# Antibody variants against an SLH domain-containing protein

Target, an SLH domain-containing protein: MTRGMVVTVIARLAGENTDGGANWYDKGCAWAVANGVSDGTDPNGSITREQLAAMLYRYCGSPAASGGLSTYADAASVSAFASDAMQWCVNNGIINGMDGLLNPQGQATRAQVSAMFARYIRMAAAK

Starting antibody Fv, with heavy (H:) and light (L:) chains each numbered sequentially: VH: EVQLVQSGAEVKKPGASVKVSCKASGYTFKYSYMHWVRQAPGQGLEWIGYIFPILGETTYRRKFQGRVTMTADTSTSTVYMELSSLRSEDTAVYYCARGDVTSDSGGTILYWGQGTLVTVSS VL: DVQVTQSPSSLSASVGDRVTITCRSSQSLSDGNGNNYLSWYLHKPGKAPQLLIYENSKRASGVPDRFSGSGSGTDFTLTISSLQPEDFATYYCQQYGTSFLTFGQGTKVEIK

The predicted pose of the binder on its target:
């Protein structure tokens, strides 16, 4: 999935009408910039798992996050910008890992993006 | 939690179109990819394509491009697959299917509809 | 297009037998991190397919441990360690290493 697709999903989750614009991603990207979710760059670029975590984390207001990554063999490969977001996603069951790995720089497949959003929605509904 | 209920069997003539519906339960409908898979008599499973309902984004297997259209109605949690220019080899059971979102792996099709038999005969 | 080819097309076996089914992909299904994007399904006539194995080696919820997956890259194996009466069915491998999903042609496991 592309970064433009992901910010459009988050904008629509937030209740925004993203129809229109010169490009299909324009309104989603503008919303993401205005709300601190993304810098709006590289809308046709493939999203990584840690970039997706960071965008969702920022959408949620960058809640306090602590620990939880040390049990993953590749925890050290998480980029500094995504550390709190990855911790938050793991702590809330949004990311469960694969064979003890987070795979933070891996490109997120469509199914992985779908799973992270659906887990977030389930978590939010469970309260 | 997830139920996929498909429309009933259809009998069509060659050259016609068929539109199969798949109604999903659950509040994650918009955020889950819905796949369509068919099985012709005596044949294996054949993937047709998918739709991502919140974006309306579709991907079709190349052999179906130009003949298949998938749409989603998020207000009724329903996906549609329309196949046009029907041929006798399109006779098959058509399934809608989606993944369980409890795994990070992706590509796990866990929930399947009951299937819709489409018969194309002259 | 990524093709997956199963072997054998069919086999006959008795309850208690060890059964192996192979799946070969025309392209590697591995990412650079050791993940293998292959699933296995069980399918009985008149029923929807049932997921058995995903990510090559992970059992779906409720699937008995007699089912296991192994292999990597282009060569994968489903193993049933001790065949049970409910295991007589057609088995499919399925790749999801690309945006296009592809099923193998199926392997029918029949009672001897």

All structures and outcomes described here were computed, and none was measured.

## Trial 1: H:Asp100Tyr

In terms of predicted binding, H:Asp100Tyr in CDR-H3 was a large step backward from the starting design. The aspartate had made no stable contact with the target, and the tyrosine variant could not be placed reliably, so contacts did not explain the loss. The small acidic side chain may have supported a loop shape that a bulky ring disturbed. The starting sequence remained the working design.

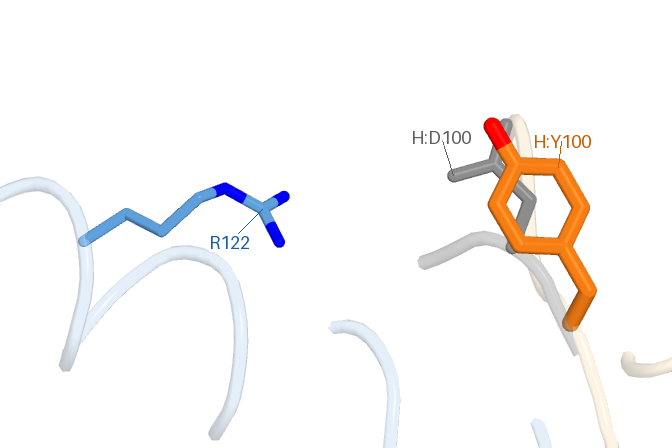
H:Asp100Tyr is shown with target Arg122, with the old side chain in gray, the new one in orange and the target in blue. The close-ups each come from a single predicted structure, whose polar contacts are dashed; the text goes by what most predictions agree on, which may be fewer bonds.

## Trial 2: H:Thr102Lys

With H:Thr102Lys, also in CDR-H3, the antibody was predicted to bind less avidly than the working design. The threonine had formed a backbone hydrogen bond with target Asn96, whereas the lysine variant gave no dependable model of the complex. A long, positive side chain may have been unwelcome near target Arg119 and Arg122. Threonine was retained.

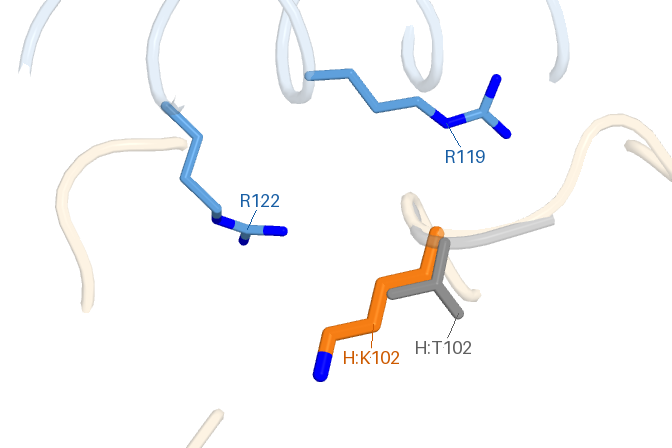
H:Thr102Lys is shown with target Arg119 and Arg122.

## Trial 3: H:Gly106Trp

Taken alone, H:Gly106Trp gave a variant expected to bind far less tightly than the working design. This CDR-H3 glycine had only grazed target Ala111, and with tryptophan the binding orientation became uncertain. Glycine fits tight spaces and adopts backbone angles that other residues resist, so the large indole may have crowded the target helix or distorted the loop. The mutation was dropped.

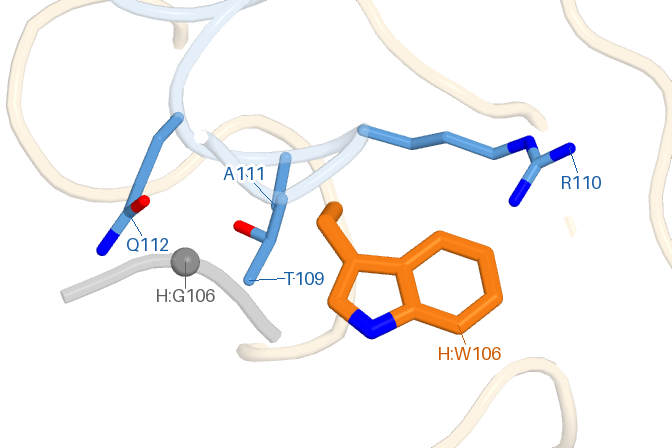
H:Gly106Trp is superimposed on the earlier design's pose, with target Thr109, Arg110, Ala111 and Gln112.

## Trial 4: H:Phe52Tyr

For H:Phe52Tyr in CDR-H2, predicted binding persisted essentially unchanged relative to the working design. Either ring rested against target Met1. The added hydroxyl found no partner, which suggested that the shared aromatic ring was the useful part. The working design kept phenylalanine.

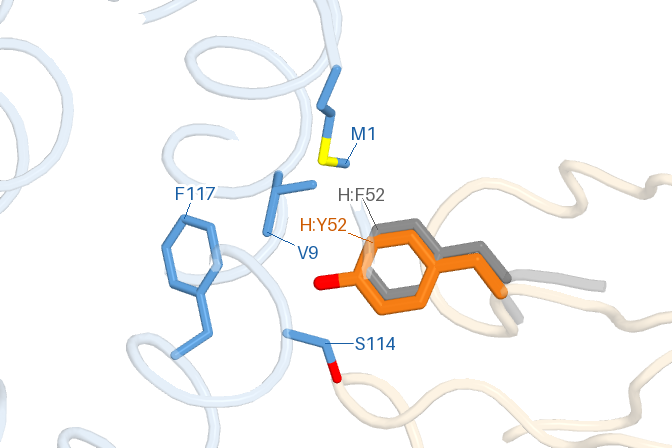
H:Phe52Tyr is shown with target Met1, Val9, Ser114 and Phe117.

## Trial 5: L:Lys58Ile

The L:Lys58Ile variant was built from the working design and was modelled as neither appreciably stronger nor weaker. The CDR-L2 lysine had formed a salt bridge with target Asp99, a loop residue that isoleucine merely brushed. The bridge apparently contributed little, as is common when water competes for the charged groups. Lysine stayed in place.

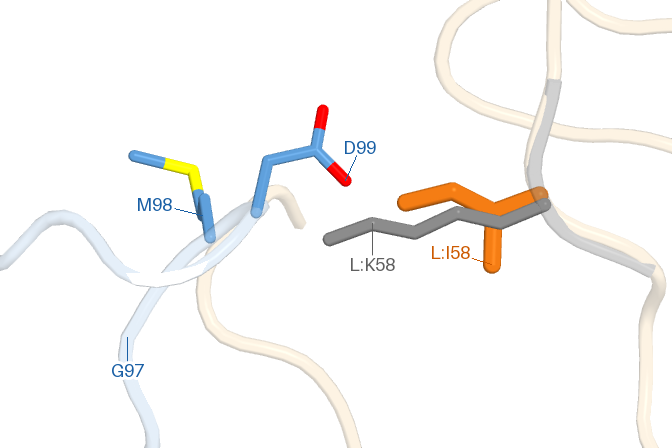
L:Lys58Ile is shown with target Gly97, Met98 and Asp99.

## Trial 6: L:Asn33Leu

With L:Asn33Leu in CDR-L1, computed binding went down sharply. The asparagine had made only glancing contact with target Leu101 and Asn103, and the leucine variant had no well-defined bound position. Such light contacts did not account for so large a loss. Because the two side chains are similar in size, the polar amide may have mattered, perhaps for the shape of the antibody loop. The working design was unchanged.

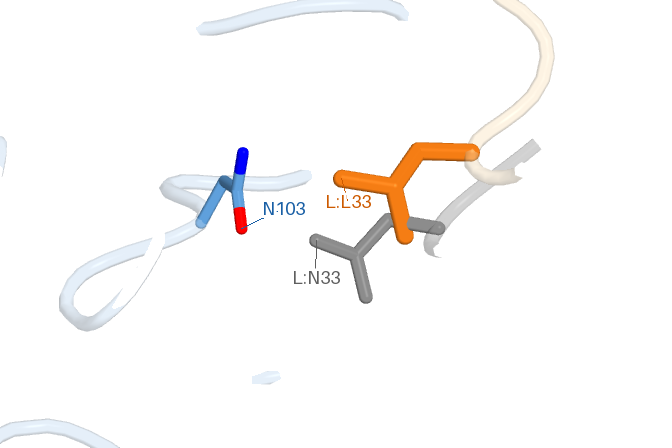
L:Asn33Leu is shown with target Asn103.

## Trial 7: H:Val101Asp

In terms of predicted binding, H:Val101Asp in CDR-H3 was an improvement over the working design. Valine had lain against target Ala115 and Ala118 and formed a backbone hydrogen bond with target Arg119. Aspartate preserved these interactions and added a salt bridge to target Arg122, farther along the same helix.

Elsewhere, H:Tyr27 lost its contact with target Ala125. The new charge pair probably outweighed that loss, since aspartate was compact enough to occupy valine's place while complementing an arginine-rich surface. H:Val101Asp was carried into the working design.

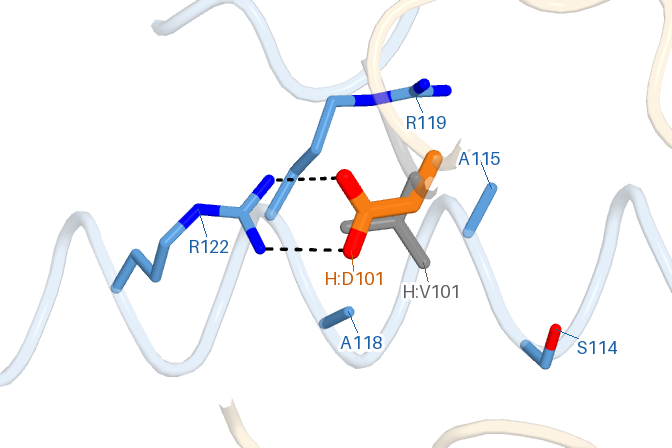
H:Val101Asp is shown with target Ser114, Ala115, Ala118, Arg119 and Arg122.

## Trial 8: H:Glu57His and L:Tyr37Met

With H:Glu57His and L:Tyr37Met together, the antibody was expected to bind much less avidly than the new working design. In CDR-H2, the glutamate had packed against target Met5 and Arg110 and formed a salt bridge with that arginine. Histidine kept the Met5 contact but no longer engaged Arg110. In CDR-L1, methionine gave up the tyrosine's light contact with target Met98 and Gln112, while H:Tyr27 returned to target Ala125.

Leaving target Arg110 without an acidic partner was a plausible cause, although the effects of the two mutations could not be separated. Neither was kept.

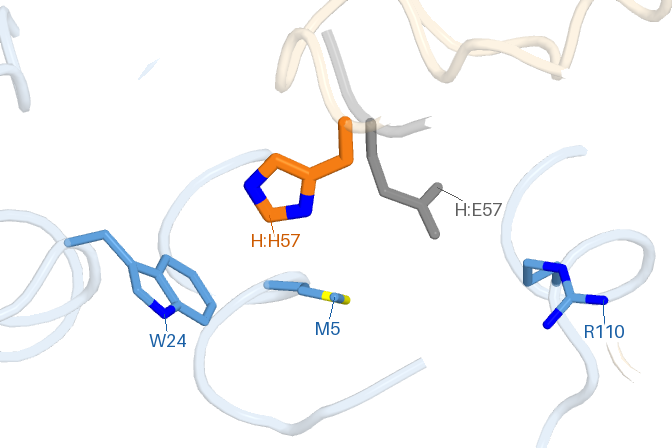
H:Glu57His is shown with target Met5, Trp24 and Arg110.

## Trial 9: H:Glu57Thr and L:Ser99Gly

Taken as a pair, H:Glu57Thr and L:Ser99Gly gave a variant predicted to bind far less tightly than the working design. The short, neutral threonine lost both the packing against target Met5 and Arg110 and the salt bridge. In CDR-L3, glycine skimmed target Arg110 much as serine had, and elsewhere H:Tyr27 came to rest against target Arg122.

As in the previous trial, a large loss accompanied removal of the charge paired with target Arg110. This strengthened the inference, though glycine might also have loosened CDR-L3. Both mutations were discarded.

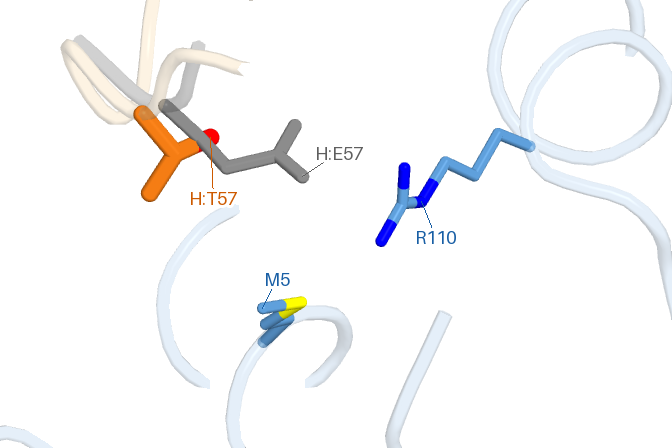
H:Glu57Thr is shown with target Met5 and Arg110.

## Trial 10: H:Phe52His

For H:Phe52His, modelled binding deteriorated greatly relative to the working design. Phenylalanine had packed against target Met1, but the histidine variant yielded no trustworthy arrangement of the complex. Since tyrosine had been tolerated, the position seemed to need a large, mostly nonpolar ring, for which the smaller and more polar imidazole was a poor substitute. Phenylalanine was again retained.

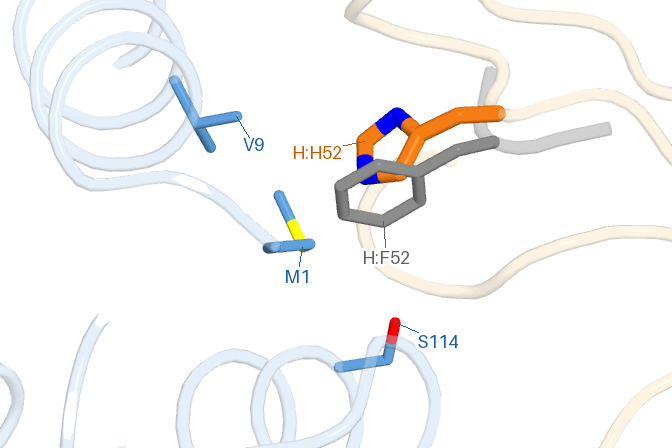
H:Phe52His is shown with target Met1, Val9 and Ser114.

## Trial 11: H:Asp104Tyr and L:Gly34Arg

The variant carrying H:Asp104Tyr and L:Gly34Arg was built from the working design and was predicted to be much the weaker binder. The CDR-H3 aspartate had formed salt bridges with target Arg49 and Arg119 and nestled against the target loop from Ile95 to Met98. It had also hydrogen-bonded to the backbone of target Asn96 and Gly97 and made a backbone hydrogen bond with target Gln112.

Tyrosine still packed against target Arg49, Gly97 and Met98 and gained a hydrogen bond to target Asn103, but the original polar network was gone. In CDR-L1, arginine only grazed target Asp99, as glycine had. L:Glu55 gained contact with target Met98 and no longer lay near the like charge of target Asp99. Loss of the carboxylate's network was the likeliest explanation, although neither mutation was tested alone. Both were rejected.

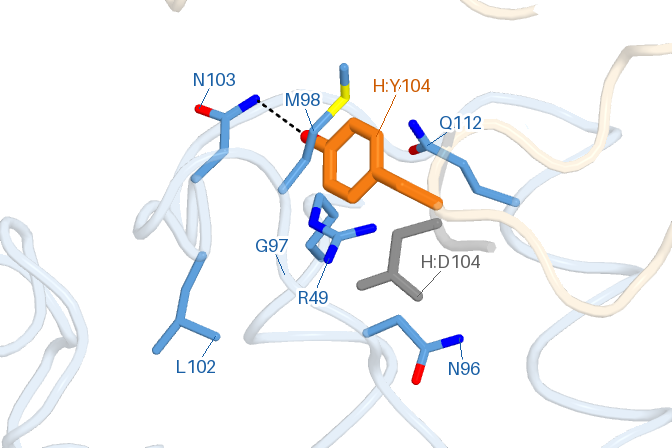
H:Asp104Tyr is shown with target Arg49, Asn96, Gly97, Met98, Leu102, Asn103 and Gln112.

## Trial 12: H:Ser32Tyr and H:Gly99Glu

With H:Ser32Tyr and H:Gly99Glu, computed binding went up greatly over the working design. The CDR-H1 serine had scarcely reached target Ser114 and Ala118, whereas tyrosine lay against Ala118 and hydrogen-bonded to target Arg122. The CDR-H3 glycine had made no lasting contact, whereas glutamate formed a salt bridge with target Arg110.

The surrounding interface also adjusted. Backbone hydrogen bonds appeared between H:Thr102 and target Arg119, and between L:Ser99 and target Arg110. H:Tyr31 exchanged target Val9 and Phe117 for Ala118, and H:Glu57 ceased packing against target Arg110.

Both larger side chains seemed to reach arginines that their small predecessors could not, but the gain could be assigned only to the pair. Both entered the working design.

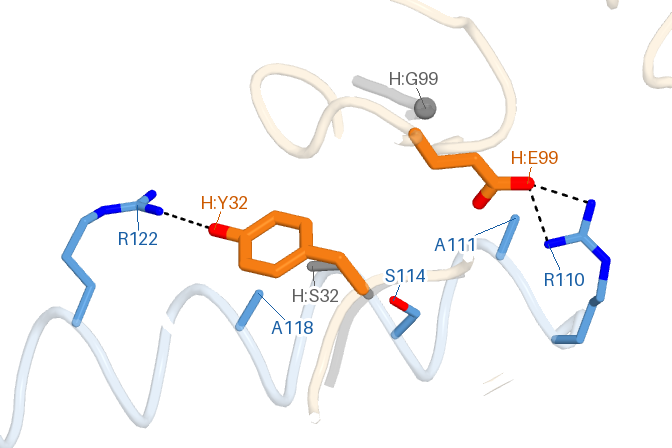
H:Ser32Tyr and H:Gly99Glu are shown with target Arg110, Ala111, Ser114, Ala118 and Arg122.

## Trial 13: H:Tyr31Phe

In terms of predicted binding, H:Tyr31Phe in CDR-H1 was neither a clear gain nor a clear loss relative to the updated working design. Both residues packed against target Ile121 and made a backbone hydrogen bond with target Ser114. Phenylalanine left target Ala118 for the hydrophobic patch of target Val9, Leu13 and Phe117. The hydroxyl appeared dispensable and the two packing arrangements comparable. Tyrosine was kept.

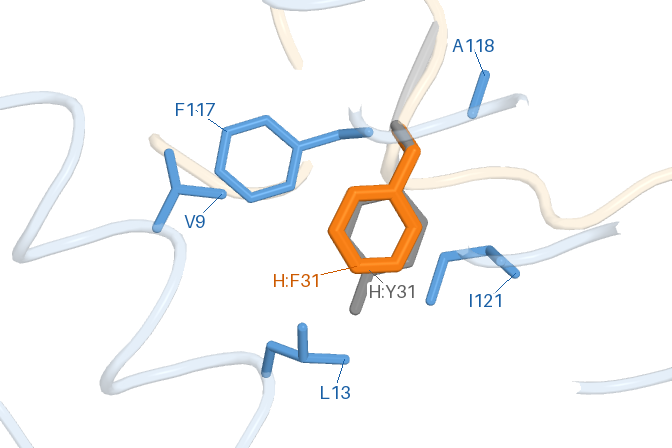
H:Tyr31Phe is shown with target Val9, Leu13, Phe117, Ala118 and Ile121.

## Trial 14: H:Tyr32Met and H:Glu57Arg

With H:Tyr32Met and H:Glu57Arg, the antibody was expected to bind about as well as the working design. Methionine preserved the packing against target Ala118 but lost the hydrogen bond to target Arg122. Arginine, like the glutamate before it, lay against target Met5. H:Tyr31 shifted from target Ala118 to Val9, H:Asp101 lost contact with target Ala115, and H:Thr102 lost its backbone hydrogen bond with target Arg119.

Tolerance of this charge reversal contrasted with trials 8 and 9. By now, however, H:Glu99 supplied the salt bridge to target Arg110, which probably made the charge of H:Glu57 unnecessary. Compensation between the two mutations could not be excluded, and neither was adopted.

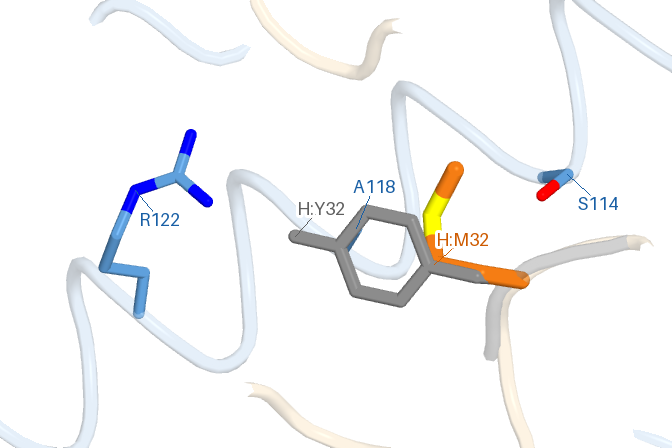
H:Tyr32Met is shown with target Ser114, Ala118 and Arg122.

## Trial 15: H:Ser103Met

Taken alone, H:Ser103Met in CDR-H3 gave a variant predicted to bind less tightly than the working design. The backbone hydrogen bond with target Arg119 survived, but the longer side chain gained nothing. Meanwhile, H:Tyr32 lost its hydrogen bond to target Arg122, and H:Asp101 lost its packing against target Ala115. The added bulk may have shifted how the loops sat on the helix. Serine was retained.

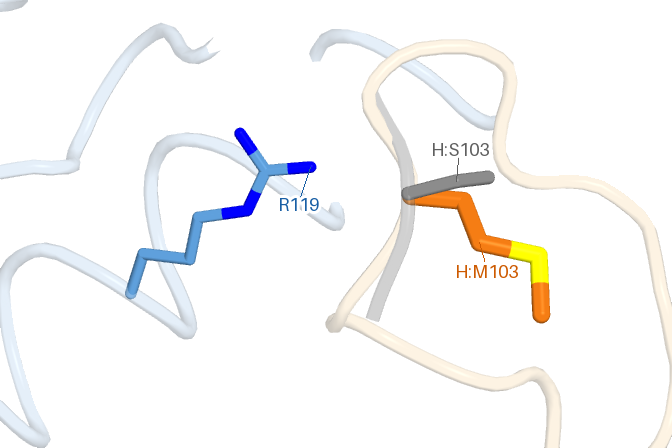
H:Ser103Met is shown with target Arg119.

## What the target wants from a binder

The best design carried H:Ser32Tyr, H:Gly99Glu and H:Val101Asp. Its interface was modelled with confidence, and its predicted binding was far better than that of the starting antibody.

Its sequence was: VH: EVQLVQSGAEVKKPGASVKVSCKASGYTFKYYYMHWVRQAPGQGLEWIGYIFPILGETTYRRKFQGRVTMTADTSTSTVYMELSSLRSEDTAVYYCAREDDTSDSGGTILYWGQGTLVTVSS VL: DVQVTQSPSSLSASVGDRVTITCRSSQSLSDGNGNNYLSWYLHKPGKAPQLLIYENSKRASGVPDRFSGSGSGTDFTLTISSLQPEDFATYYCQQYGTSFLTFGQGTKVEIK

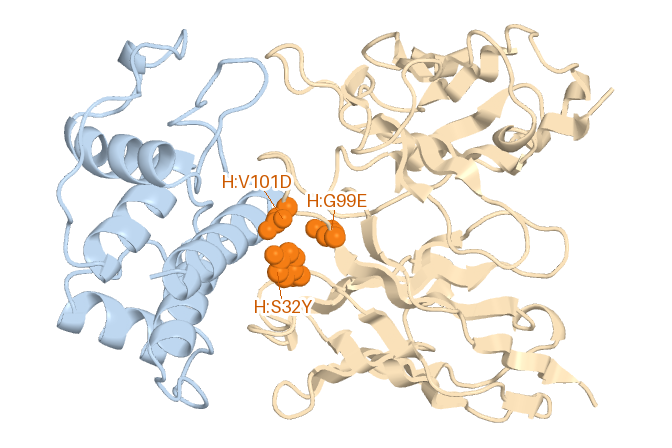
The whole final complex is shown with the target in pale blue, the antibody in pale orange and the side chains that differ from the start as orange spheres.

The predictions favored acidic CDR-H3 side chains facing the target's arginines: H:Glu99 for Arg110, H:Asp101 for Arg122, and H:Asp104 for Arg49 and Arg119. Target Arg110 appeared to need an acidic partner, which either H:Glu57 or H:Glu99 could provide.

They also favored aromatic and aliphatic packing beside these charges. H:Tyr31, H:Tyr32, H:Tyr33 and H:Tyr50 lined the target helix from Arg110 to Arg122, while H:Ile54 and H:Leu55 covered target Met5, Thr8, Val9 and Arg12. Either phenylalanine or tyrosine served at H:31 and H:52.

The predictions argued against histidine at H:52, lysine at H:102, leucine at L:33, and bulky replacements for H:Asp100, H:Ser103, H:Gly106 and probably H:Asp104. Several of these residues had hardly touched the target, so sparse contact did not mean that a position was free to change.